Editing a minibinder against the bacterial chaperone OsmY

The target, from OsmY: DISVKTEKGTVILSGFVGSQAQAEHAVAVAGKVEGVKTVSDKLHVKDEANQSIKSYAGDTATTSELKAKLLADDIVPSRNVKVETTDGVVQLSGEVKTQAQSERAESIAKAIDGVKSVKNDLVVN

The starting binder, a 66-residue helical hairpin: SSEVEKDLEELREIFVEATVNIILILQGGGLDPEEAEKLLKRVEKAYKEALKEIKKRRKKKEEEEQ

The predicted pose of the binder on its target:
């Protein structure tokens, strides 16, 4: 179960892997990706990670798909919308200017395969 | 414009982050290759569709400025 975040060329690896060899391999692979300047290793070895790893992989794809769709949408101010997906539950947070924008972001999220529910915490200002 | 270029850069970061994550999980043994391929195809499809839409905005704005 590995969490990957990027911040301006830094890749942060956290979570659980099944062996120390897997942890070392993950760091090496992340460091070889174009555009990566630094790898921060916060991995822990755990022998029971398979089911949560598979759920996490699906959540990663869902988050990526949703972020891409929001960015492509010309109604929703995507830079003001934060997306997090955990076990198929999408949480939307941040600020939009209209209720219609909030409803559109939620509608886009609900349409994505693998989304069990959407927590819409967007604030209309 | 500057906004379209910011959108394109953000889209690339979204794609790279998801792709790296899925490949690492695959190489760590937590995901079989067929499942990884399906997830990577979802990520790539969303990226390509978003790229197309963002580029349409650039082309439309260029036409309005002429």
């Amino acid at each position: 179960d590995i969490s990957v975040k990027t911040e301006k060329g830094t890749v942060i690896l956290s979570g659980f892997v099944g062996s120390q060899a897997q942890a070392e391999h993950a760091v090496a692979v992340a460091g070889k990706v174009e555009g990566v300047k630094t790898v921060s290793d916060k991995l822990h070895v755990k022998d029971e990670a398979n089911q949560s790893i598979k759920s996490y992989a699906g959540d990663t794809a869902t988050t990526s798909e949703l972020k891409a769709k929001l960015l492509a949408d010309d109604i929703v101010p995507s830079r003001n919308v934060k997306v997090e997906t955990t076990d198929g539950v999408v949480q939307l947070s941040g600020e939009v200017k209209t209720q219609a924008q909030s409803e559109r972001a939620e509608s886009i999220a609900k349409a994505i395969d693998g989304v069990k529910s959407v927590k819409n915490d967007l604030v209309v200002n | 414009s500057s906004e379209v270029e910011k959108d394109l850069e953000e889209l690339r970061e979204i794609f790279v982050e998801a792709t790296v994550n899925i490949i690492l999980i695959l190489q760590g043994g937590g995901l079989d290759p067929e499942e990884a391929e399906k997830l990577l195809k979802r990520v790539e499809k969303a990226y390509k569709e978003a790229l197309k839409e963002i580029k349409k905005r650039r082309k439309k704005k260029e036409e309005e400025e002429q």

The site centers on a helical stretch of the target from Ile53 to Ala72, flanked by Val4, His25 and Val29 at one end and Arg79 at the other. All the structures and effects we discuss are computed predictions, judged at the binding interface, and none is measured. Each step edits the best binder so far, which we call the parent.

We begin with N21I/I25L/I54F. Binder Asn21 hydrogen-bonds to target Thr60 and the Ile2 backbone, while binder Ile25 rests on target Ile53, Tyr56 and Ala57, and binder Ile54 on target Leu71. The edits are predicted to be harmless, with no gain, so the parent stays. Ile21 gives up the hydrogen bonds, but new ones from binder Glu17 to target Thr6 may compensate, as may Phe54 reaching target Ala72.

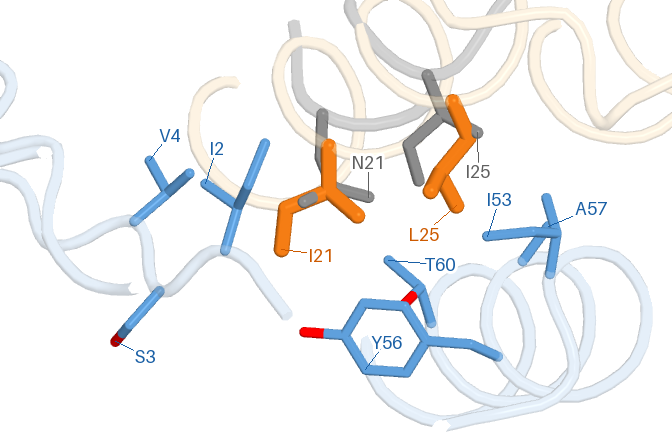
N21I and I25L near target Ile2, Val4, Tyr56 and Thr60, with old side chains gray, new ones orange and target residues blue. Throughout, dashed lines are the polar contacts of just the one model drawn; the text counts only contacts that most of the models share.

Next is E3L/K6R. Binder Glu3 forms a salt bridge with target Arg79, which binder Lys6 only grazes. The calculation is indifferent. Leu3 loses the contact and Arg6 remains peripheral, but binder Asp7 and Glu10 also pair with that arginine, which may make Glu3 dispensable here.

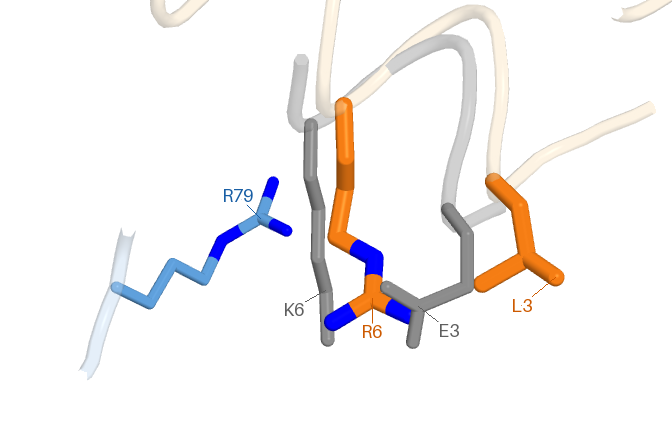
E3L and K6R beside target Arg79.

In L31W/E49H, the binder's loop residue Leu31 starts against target Ala57, and its Glu49 hardly reaches target Lys69. This pair is predicted to destabilize the complex greatly. Trp31 merely brushes target Lys54, and His49 target Ala72. Perhaps the bulky ring cannot settle where leucine did.

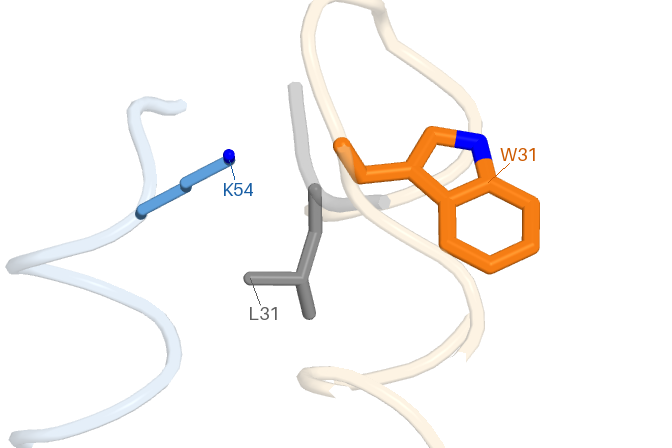
L31W near target Lys54, with the old binder laid onto the new pose.

Now take A18Y/L24W/L39Y. Binder Ala18 sits lightly by target Thr60 and Ser64, binder Leu24 lies on target Ala26 and Val29, and binder Leu39 covers target Ala57, Gly58 and Ala61. The calculation strongly disfavors the set. Tyr18 adds packing and a hydrogen bond to target Lys67, and Tyr39 keeps leucine's partners, but Trp24 finds no stable contact. Together, the large rings may keep the helices from seating well.

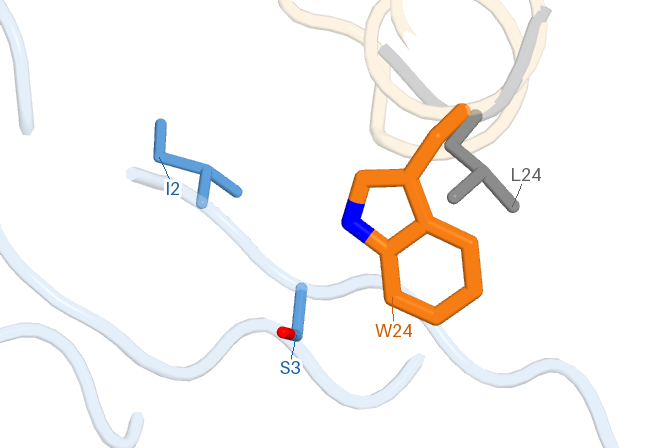
L24W near target Ile2 and Ser3, with the old binder laid onto the new pose.

I22N/L39I/V43S changes binder Ile22, on target Thr60, along with binder Leu39 on its alanine and glycine patch and binder Val43 on target Ala61. The predicted harm is large, and the binder can no longer be placed reliably. Putting polar groups in two nonpolar packing positions is a plausible cause.

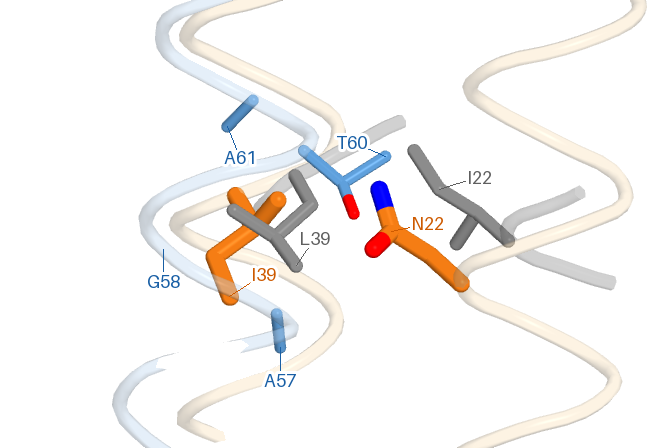
I22N and L39I with target Ala57, Gly58, Thr60 and Ala61.

With K6I/A50K, we alter binder Lys6, at the fringe of target Arg79, and binder Ala50, which sits against target Ala68. A severe destabilization is predicted, with no trustworthy bound arrangement. Alanine facing alanine suggests a close approach, leaving little room for a long, charged lysine.

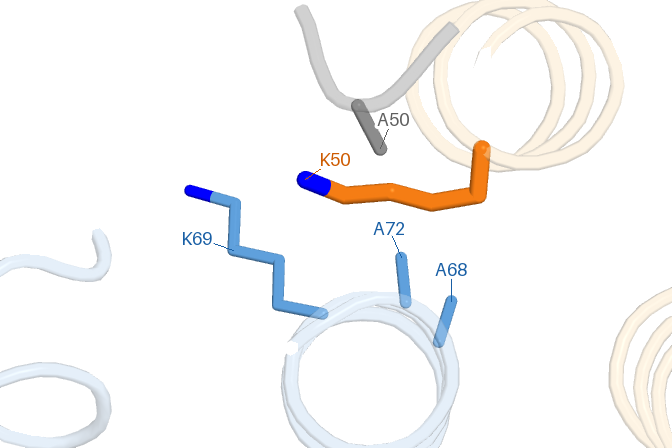
A50K with target Ala68, Lys69 and Ala72.

I14F/L39F replaces binder Ile14, lying on target Ser64 and Lys67, and again Leu39, over target Ala57 to Ala61. The calculation sees little difference. Phe14 contacts target Thr63, Ser64 and Lys67, Phe39 covers the same patch as leucine, and binder Glu10 switches its salt bridge from target Arg79 to Lys67. These rings apparently fit without adding a net benefit.

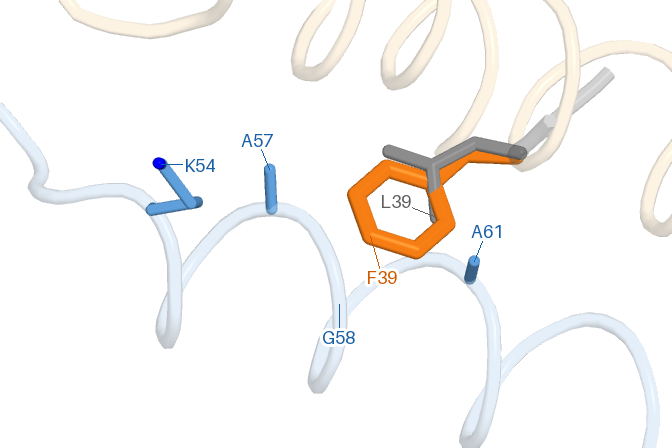
L39F over target Lys54, Ala57, Gly58 and Ala61.

Consider L24E/E53D/R57H. Binder Leu24 touches target Ala26 and Val29, binder Glu53 touches target Ala72, and binder Arg57 hydrogen-bonds to the target's Leu71 backbone. The combination is predicted to be harmless but no better. The binder shifts, Glu24 disengages and Asp53 nearly does. His57 bonds to the target's Ala72 backbone and meets Asp74, possibly offsetting those losses.

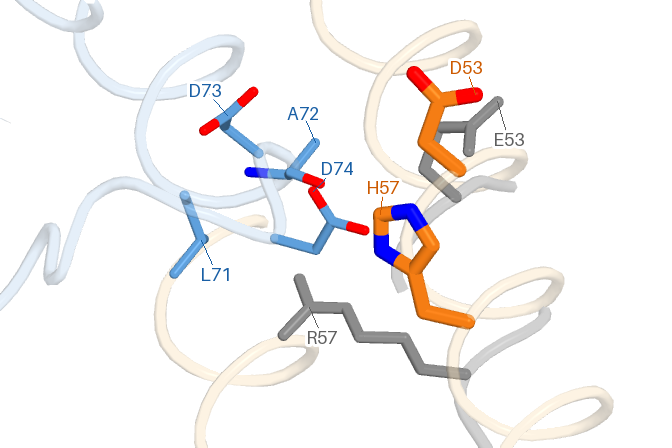
E53D and R57H beside target Leu71 through Asp74.

E3D/R42K shortens two charged side chains. Binder Glu3 pairs with target Arg79, and binder Arg42 engages target Thr62, Glu65 and the Asp113 backbone. Predicted stability is about unchanged. Asp3 scarcely reaches its partner, while Lys42 loses Thr62 but holds Glu65 and Asp113, so a positive charge there may be enough.

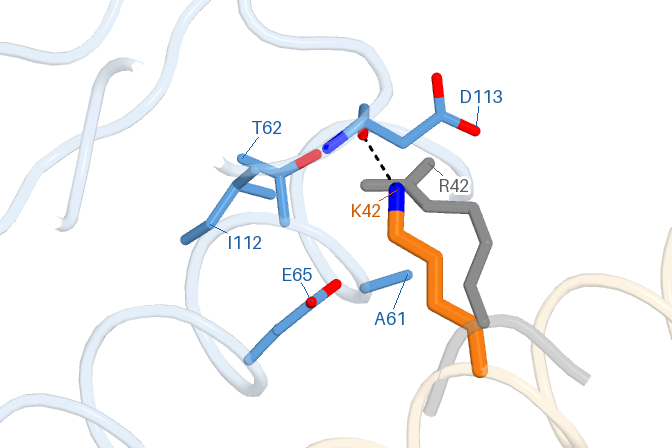
R42K with target Thr62, Glu65 and Asp113.

Then comes K6A/L24M/Q27R. Binder Lys6 skims target Arg79, binder Leu24 meets target Ala26 and Val29, and binder Gln27 hydrogen-bonds to target His25. The calculation neither favors nor disfavors this. Met24 retains Ala26, and Arg27 lies along His25 and Val29 without the hydrogen bond, which looks like an even exchange.

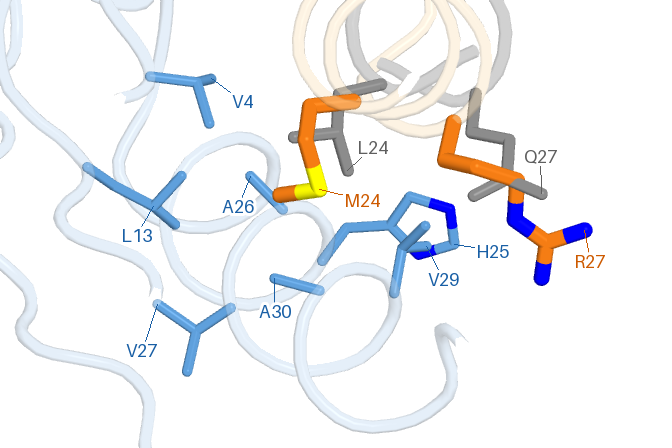
L24M and Q27R near target His25, Ala26 and Val29.

K6F/E17N edits two lightly engaged binder residues, Lys6 near target Arg79 and Glu17 near target Val4, Lys5 and Thr6. It is predicted to be harmful. Yet Phe6 now rests on Arg79 and Asn17 on Val4, so the contacts do not explain the loss. Removing an acid near the target's Lys5 is one possibility.

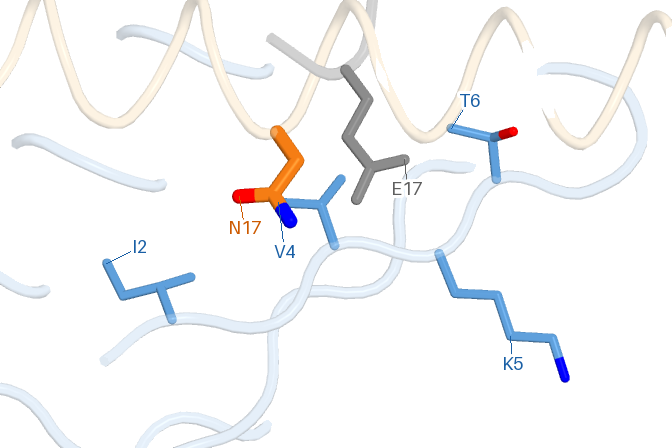
E17N beside target Val4, Lys5 and Thr6.

I14V/L24M, still made on the starting binder, trims Ile14, on target Ser64 and Lys67, and replaces Leu24, on target Ala26 and Val29. The calculation favors it, and it becomes the parent. Val14 keeps the same partners, Met24 has no persistent contact, and binder Arg57 gains target Asp74. Binder Glu10 trades its salt bridge with target Arg79 for packing. The smaller valine may let the helix settle better, although neither edit is tested alone.

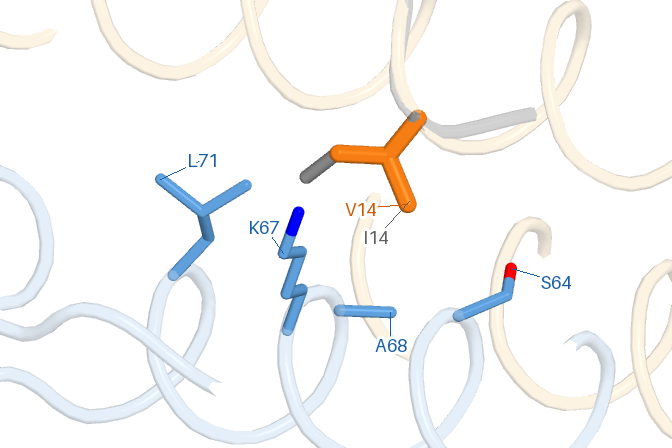
I14V with target Ser64, Lys67, Ala68 and Leu71.

On this parent we try E3Q/G30Q. Binder Glu3 bonds to target Arg79, and loop residue Gly30 lies loosely by target Ile53 and Lys54. The pair is disfavored by the calculation. Both glutamines make only glancing contact, and binder Arg57 leaves target Asp74. The cost could come from the lost charge or from a turn that prefers glycine's flexibility.

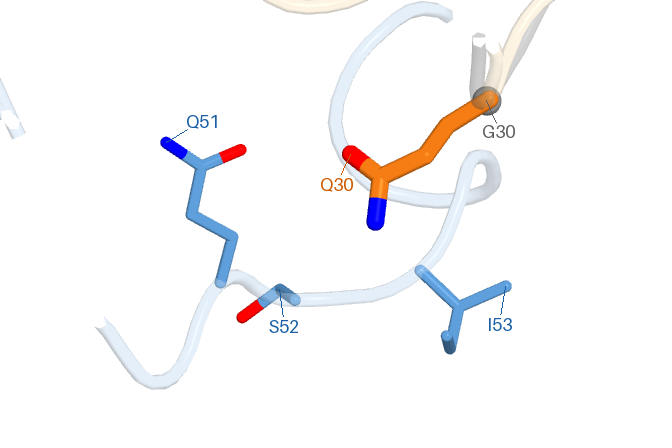
G30Q near target Gln51, Ser52 and Ile53, with the old binder laid onto the new pose.

E3A/L39M/R57Q revisits binder Glu3, paired with target Arg79, binder Leu39, over target Ala57 to Ala61, and binder Arg57, which reaches target Leu71, Ala72 and Asp74. These edits are predicted to be very harmful. Met39 keeps its partners, but Ala3 loses the salt bridge and Gln57 the bond to Leu71. Losing both charges may matter, though the contact changes look modest for so large a drop.

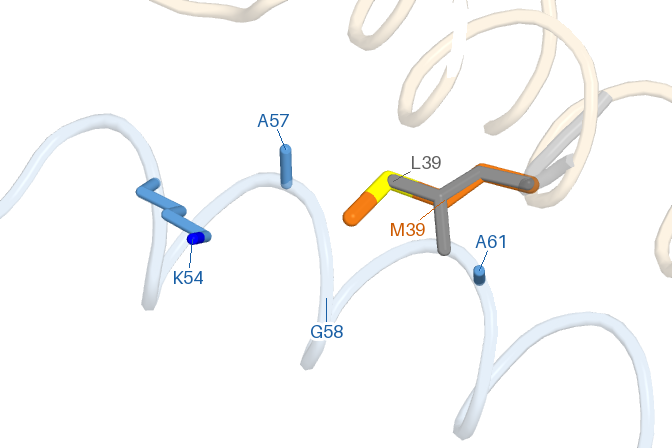
L39M over target Ala57, Gly58 and Ala61, with the old binder laid onto the new pose.

In L11R/L39Y, binder Leu11 starts on target Ala68 and Leu71, and binder Leu39 on its usual patch. The calculation disfavors this heavily and finds no dependable placement. Burying arginine against nonpolar residues is the likely problem, but Tyr39 has also appeared in an earlier large loss and cannot be cleared.

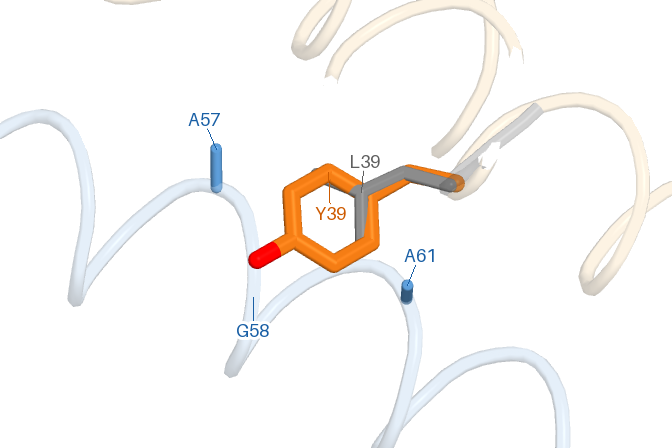
L39Y by target Ala57, Gly58 and Ala61, with the variant laid onto the earlier design's pose.

Now for N21E/D32T/E53I. In this parent, binder Asn21 only grazes target Tyr56 and Thr60, binder Asp32 has no regular partner, and binder Glu53 touches target Ala72. The edits are predicted to stabilize the complex, and we keep them. Glu21 packs against target Val4, Tyr56 and Thr60 and hydrogen-bonds to Tyr56, while Thr32 stays free. Binder Ile53 and Ile54 both meet target Ala72. Longer reach at 21 and a nonpolar partner for that alanine could each contribute.

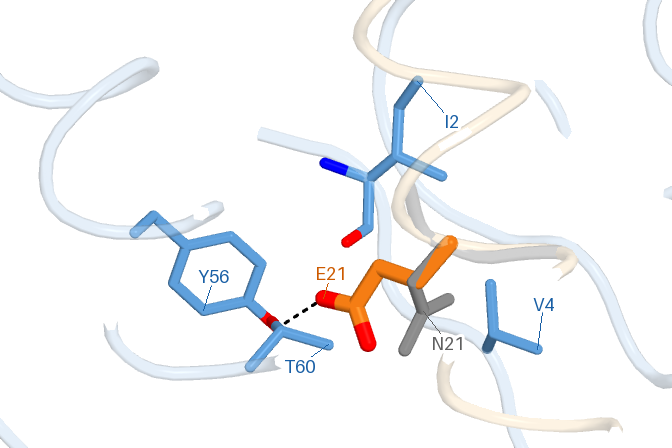
N21E with target Ile2, Val4, Tyr56 and Thr60, with the old binder laid onto the new pose.

The best design overall therefore carries I14V/N21E/L24M/D32T/E53I. It is favored over the start, and its interface is predicted with confidence.

Its sequence: SSEVEKDLEELREVFVEATVEIIMILQGGGLTPEEAEKLLKRVEKAYKEALKIIKKRRKKKEEEEQ

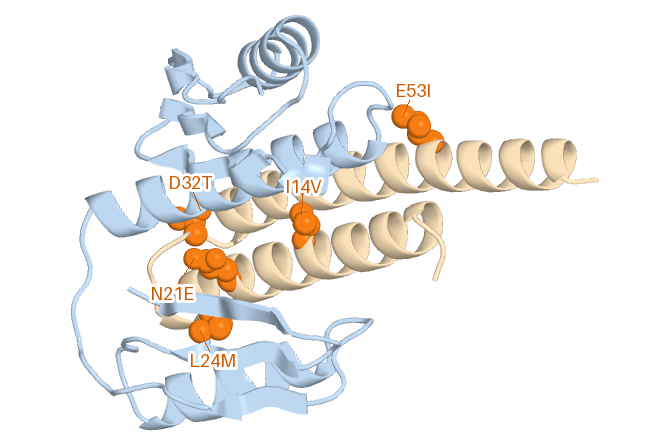
The final complex, with the target pale blue, the binder pale orange and side chains that differ from the start as orange spheres.

So what does this target want? The predictions favor a close nonpolar fit along its alanine-rich helix, from binder Leu11, Ile22, Ile25, Leu31, Leu39, Val43 and Ala50. They also favor valine at 14, isoleucine at 53 and a glutamate at 21 that reaches target Tyr56, though these arrive in groups. Binder Met24 ends up against target Ile2, Leu13 and Ala26. Around the rim, the favored design offers acids to target Arg79, a positive residue at 42 to target Glu65, and a hydrogen-bond donor at 57 to the target's Ala72 backbone.

The predictions disfavor combinations that put charged or polar groups at binder positions 11, 22, 43 or 50, tryptophan at 24 or 31, or tyrosine at 39. Phenylalanine is tolerated at 14, 39 and 54, but neither extra bulk nor extra contacts reliably improve predicted binding.